Variants of a minibinder against a carboxymuconolactone decarboxylase-like protein

The target is a carboxymuconolactone decarboxylase-like domain-containing protein from Actinomycetes.

Target sequence: MIMVFTVHTVDTAPHESRPALEAIRAKFGGVPRAAALQAESPALLNGFLAASAAFEAVSLPPVVREAVILAVAHRNGCEVCVRIHSAELARMDRADVVRDIAAGLRSDDAPVAATVTLVGRLFDGAGRVENAELQEFFDAGFTPRNALEVVFGVGVYTVSTFANRLVGA

Starting binder sequence: MSELKKLVKEALDNPVYAKLFFQVAEDFGDGIDEDMLRRVYEMPDSDDDNPEYQTVSKMLSFKPFI

All structures and binding effects described here come from computation rather than measurement.

1. D30H changes a binder loop aspartate that has no lasting contact with the target. The predicted outcome for engagement of the target is a large improvement, and this variant becomes the running best. His30 hydrogen-bonds to the backbone of target Phe28 and rests against Gly29, probably anchoring a previously idle loop. Elsewhere, binder Gln23, Phe28 and Lys58 pick up target Arg83, Phe28 and Lys27, respectively, while binder Glu10 lets go of target Arg91.

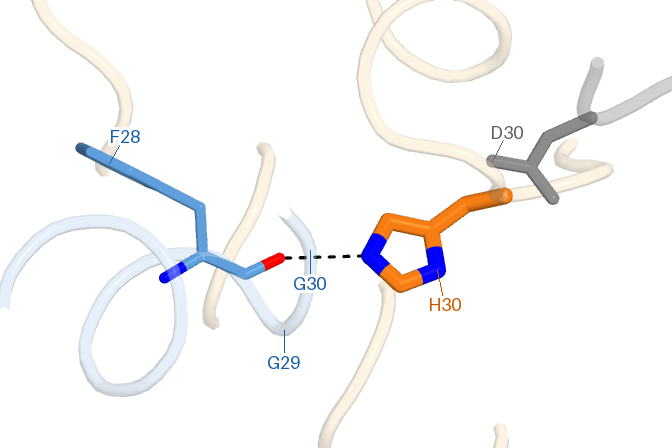
D30H, with the old side chain in gray, the new one in orange, and target Phe28, Gly29 and Gly30 in blue. Only one of the repeated predictions is pictured each time, with dashes for its possible hydrogen bonds; some don't hold up in repeat predictions, and the text doesn't count them.

2. F28D replaces a ring in the binder's second helix that lies against target Phe28 and Pro32. With this mutation, the complex is predicted to form far less readily. No reliable pose emerges, but the likely problem is a carboxylate facing a nonpolar patch, with nothing to compensate for the water it must shed.

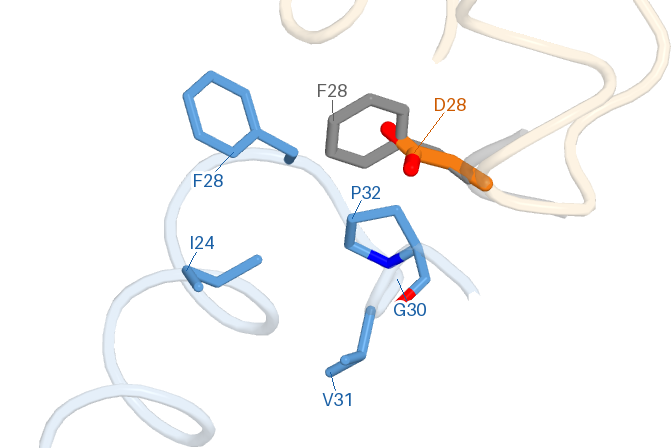
F28D laid onto the earlier design's pose, near target Ile24, Phe28, Val31 and Pro32.

3. F28L/P64V changes the same ring together with binder Pro64, a loop residue touching target Ile84, His85 and Glu88. The pair is expected to weaken the complex greatly. Although both replacements are hydrophobic, the binder cannot be placed with confidence. Shape may therefore matter, but this variant alone cannot say at which position.

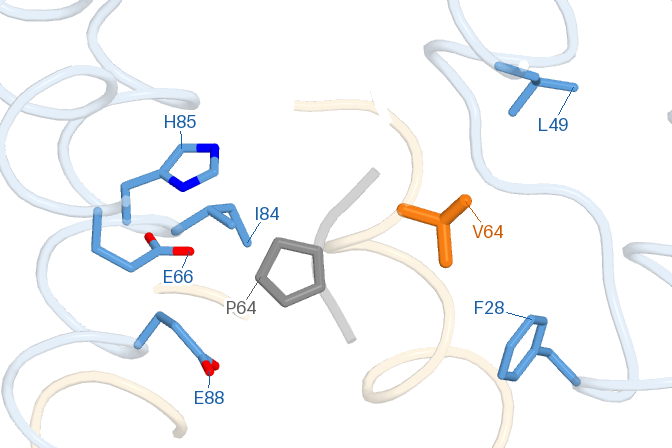
P64V among target Phe28, Leu49, Ile84, His85 and Glu88.

4. F28L alone removes the binder ring from target Phe28 and Pro32 while retaining binder Pro64. Its predicted effect on binding is strongly detrimental. Leu28 makes no persistent contact, and binder Gln23 leaves target Arg83, although binder Glu10 regains its salt bridge to target Arg91. Leucine apparently lacks the reach and flat face this patch needs, which could suffice to explain the previous variant too.

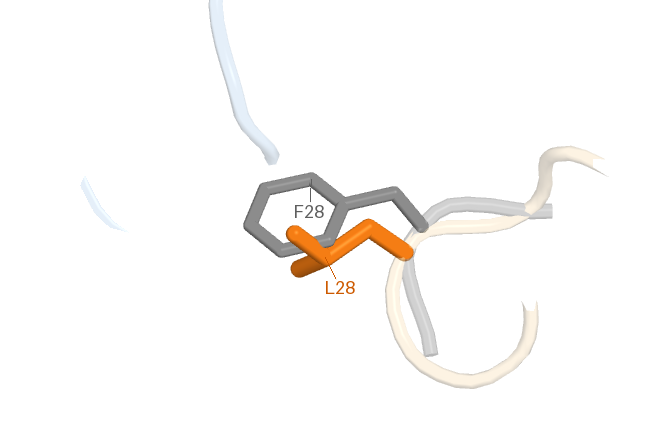
F28L, with the old binder laid onto the new pose and no target residue near enough to draw.

5. N14Y/D27N alters binder loop residue Asn14, which hydrogen-bonds to target Asp93 and the Ala90 backbone, and Asp27 in the second helix, which forms a salt bridge with target Arg83. Following these mutations, the binder is predicted to bind far less tightly. There is no trustworthy pose to inspect. Losing the compact amide, the negative charge or both could be responsible.

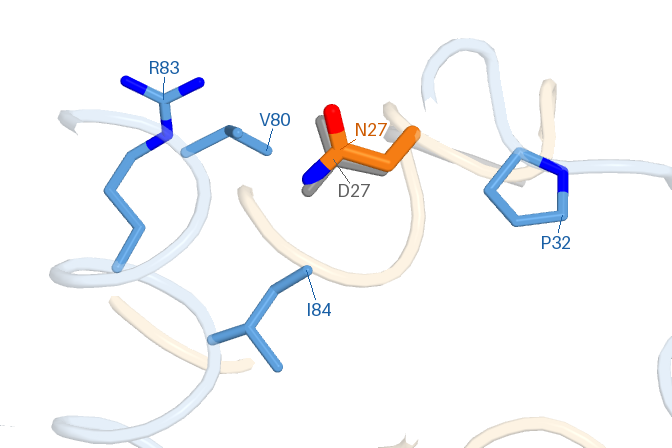
D27N near target Pro32, Val80, Arg83 and Ile84.

6. N14V/Y17E changes that asparagine along with binder Tyr17, which lies across target Ala87, Ala90 and Arg91 from the second helix. The computed outcome for engagement is a large loss. Val14 has no stable partner, and Glu17 retains only Ala90. New contacts from binder Leu20 to target Arg83 and from the binder's Phe62 backbone to target Arg91 do not compensate. The missing hydrogen bonds and aromatic surface are plausible causes that cannot be separated here.

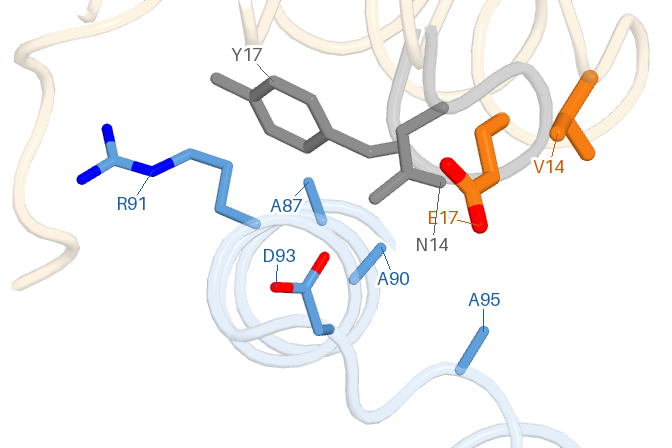
N14V/Y17E beside target Ala87, Ala90, Arg91, Asp93 and Ala95.

7. I66W enlarges the binder's last residue, which touches target Pro32, Ala34 and Ile84 and hydrogen-bonds through its backbone to His85. With tryptophan here, the complex is predicted to form more readily, and the mutation joins D30H in the running best. Trp66 gives up Ile84, keeps the rest and reaches target Ile24, Ala35, Phe48 and Leu49. The indole seems to fill a hydrophobic pocket that isoleucine only partly occupies. Binder Asp27 and Met59 also gain target Val80 and Phe28, respectively, and binder Lys63 pairs with target Glu66.

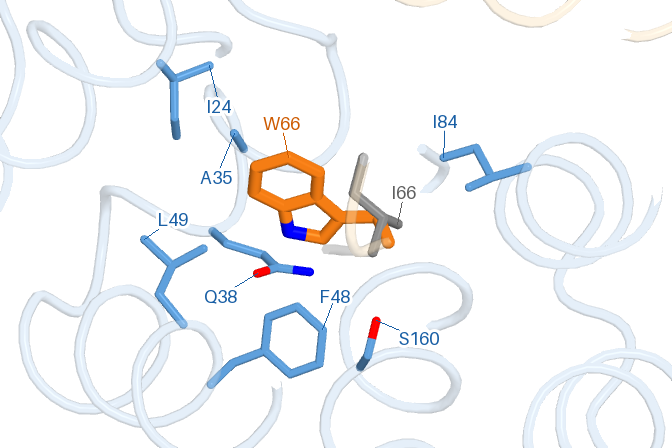
I66W among target Ile24, Ala35, Gln38, Phe48, Leu49 and Ile84.

8. F28Y/F62G adds a hydroxyl to the binder ring facing target Phe28 and Pro32, and removes a loop ring resting on target Lys27 and Phe28. The pair is expected to leave the complex about as strong as before, and is not kept. Tyr28 preserves its contacts, whereas Gly62 only grazes its neighbors. Binder Trp66 gains target Gln38 and Leu45, and binder Pro64 loses target Ile84. Unless the effects cancel, either aromatic serves at position 28 and the ring at 62 is dispensable.

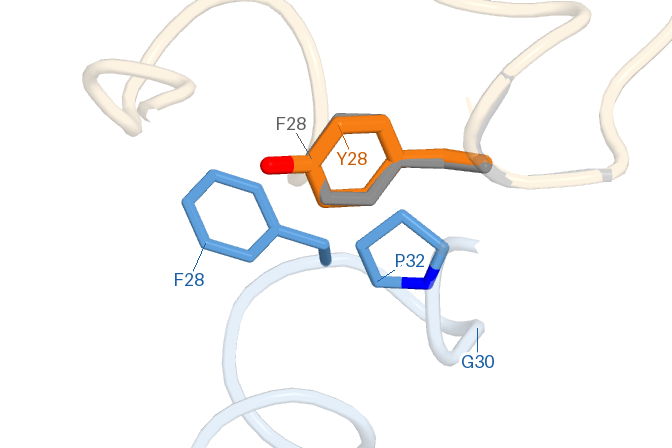
F28Y beside target Phe28, Gly30 and Pro32.

9. M59L replaces a methionine in the binder's fourth helix that leans on target Phe28. The modelled effect on binding is detrimental. Leu59 scarcely reaches the ring, probably because its shorter, branched side chain cannot extend as methionine does.

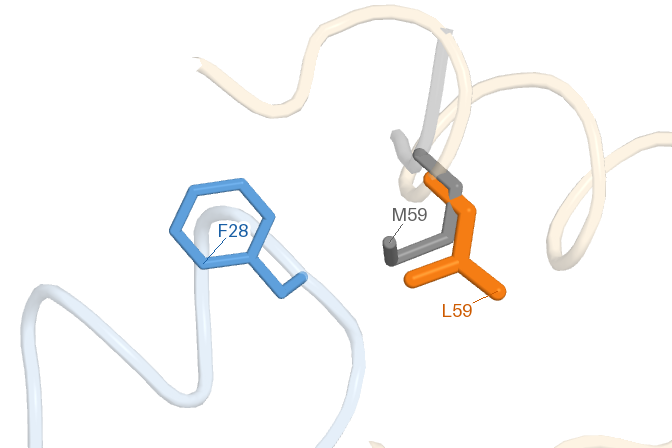
M59L next to target Phe28.

10. F28D returns, now in the Trp66 background, where binder Phe28 still meets target Phe28 and Pro32. Following this mutation, the binder is expected to hold the target far less tightly than the running best does. Again no dependable pose results, suggesting that the tryptophan's extra packing cannot make up for losing this ring.

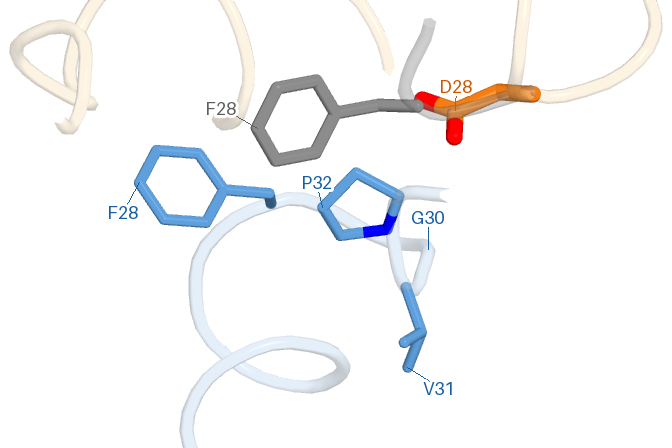
F28D laid onto the earlier design's pose, with target Phe28, Gly30, Val31 and Pro32.

11. N14D puts an acid in place of the binder amide that, in the running best, hydrogen-bonds to the backbone of target Ala90. The predicted outcome for engagement is a loss. Asp14 hardly contacts Ala90. Since the side chains are almost the same size, the likely explanation is that asparagine can donate a hydrogen bond to a backbone carbonyl and aspartate cannot. Nearby target Asp93 may also repel it.

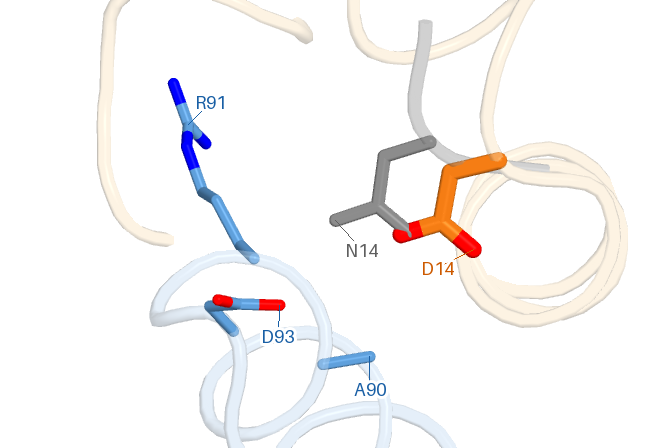
N14D near target Ala90, Arg91 and Asp93.

12. F62N/F65P changes the binder's terminal loop, where Phe62 contacts target Lys27 and Phe28, and Phe65 touches target Ser52 while its backbone bonds to Tyr157. With these mutations, the complex is predicted to form more readily, and both enter the running best. Asn62 keeps the packing and adds a hydrogen bond to the backbone of target Lys27. Pro65 sits against target Phe48, its backbone bonding to His85 as well as Tyr157. Added hydrogen bonding and a stiffer loop may each help, but neither mutation is tested alone.

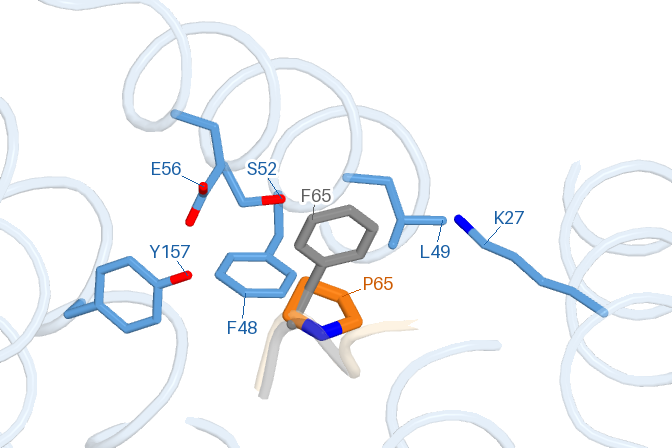
F65P among target Phe48, Leu49, Ser52 and Tyr157.

13. Q23M swaps a glutamine in the binder's second helix that lies along target Arg83. It is expected to leave the strength of the complex essentially unchanged, and is not carried forward. Met23 makes the same contact, which suggests that the amide contributes little.

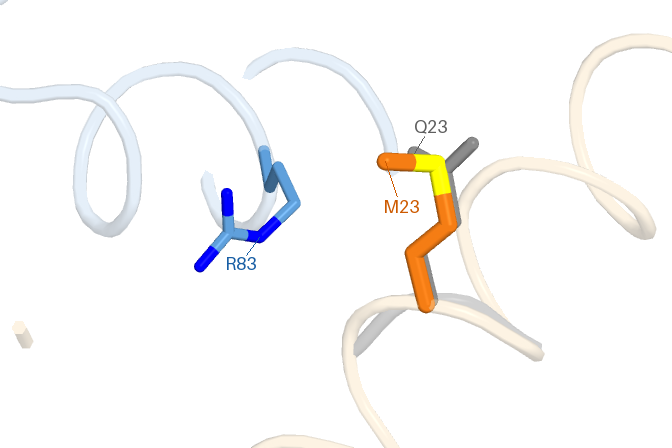
Q23M beside target Arg83.

14. V16D introduces a charge early in the binder's second helix, where valine merely brushes target Ala90 and Ala95. The predicted effect on binding is roughly neutral, so Val16 stays. Asp16 settles against Ala95 and forms a salt bridge with target Arg99, while binder Glu10 loses its packing against target Arg91. A peripheral ion pair may gain little over the same charges in water.

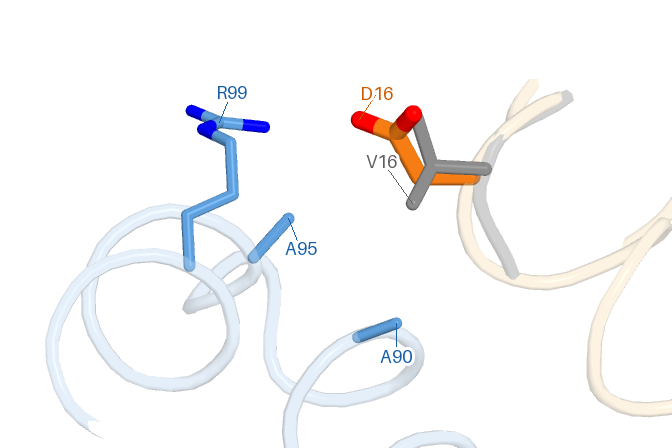
V16D with target Ala90, Ala95 and Arg99.

15. K58Q/K63D replaces binder Lys58, which contacts target Lys27 and Phe28 from the fourth helix, and loop residue Lys63, which forms salt bridges with target Glu56 and Glu66 and touches Glu88. Following these mutations, the binder is predicted to bind much less tightly. Gln58 retains its contacts and adds a hydrogen bond to the backbone of target Ala26. Asp63 loses the salt bridges and puts negative charge beside Glu88. Charge reversal in this acidic patch is the likelier cause, though it is not isolated.

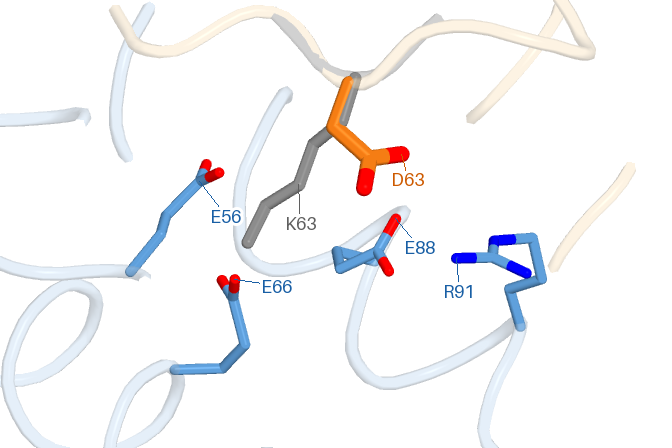
K63D among target Glu56, Glu66, Glu88 and Arg91.

16. N14Y/N62D changes the binder loop asparagines that hydrogen-bond to the target, Asn14 to Asp93 and the Ala90 backbone, and Asn62 to the Lys27 backbone. The computed outcome for engagement is a large loss. Tyr14 only skims the surface, and Asp62 stays against target Lys27 and Phe28 without the hydrogen bond. Binder Glu10 also parts from target Arg91. Loss of the amide donors is a plausible reason, although each mutation's share is unknown.

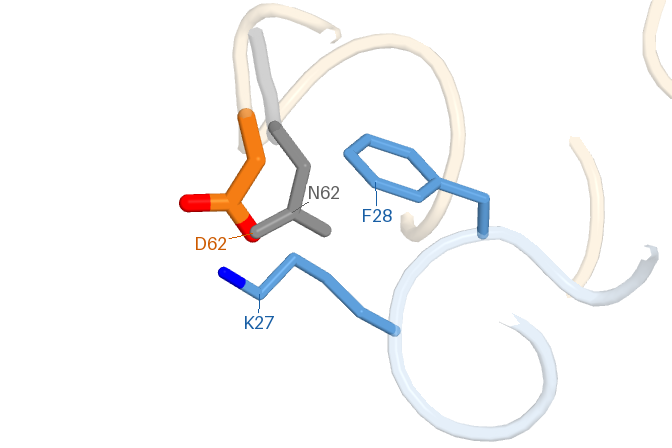
N62D beside target Lys27 and Phe28.

The best design overall is variant 12, carrying D30H/F62N/F65P/I66W. It is predicted to bind far better than the starting binder, and its interface is modelled with confidence.

Final binder sequence: MSELKKLVKEALDNPVYAKLFFQVAEDFGHGIDEDMLRRVYEMPDSDDDNPEYQTVSKMLSNKPPW

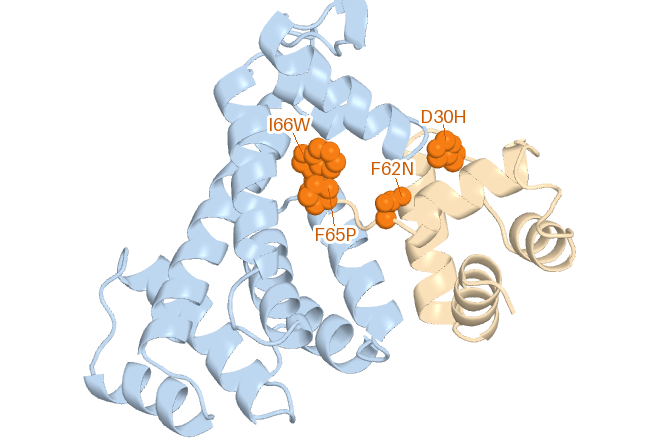
The final complex, with the target in pale blue, the binder in pale orange and the side chains that differ from the start as orange spheres.

The predictions favor a binder that surrounds target Phe28 and its neighbors, with an aromatic ring at binder position 28, methionine at 59 and histidine at 30 to bond to the target backbone. In the binder's terminal loop, they favor tryptophan at 66 for the hydrophobic pocket, Asn62 and Pro65 together, and probably a positive charge at 63 facing the target's glutamates. Around target Ala90, they favor asparagine at binder position 14, where every replacement tried belongs to a poorer variant, and probably Tyr17 beside it. Binder positions 16 and 23 appear more forgiving. The changes to avoid are aspartate or leucine at 28, leucine at 59 and aspartate at 14, along with, on the evidence of paired mutations only, tyrosine or valine at 14 and an acid at 63.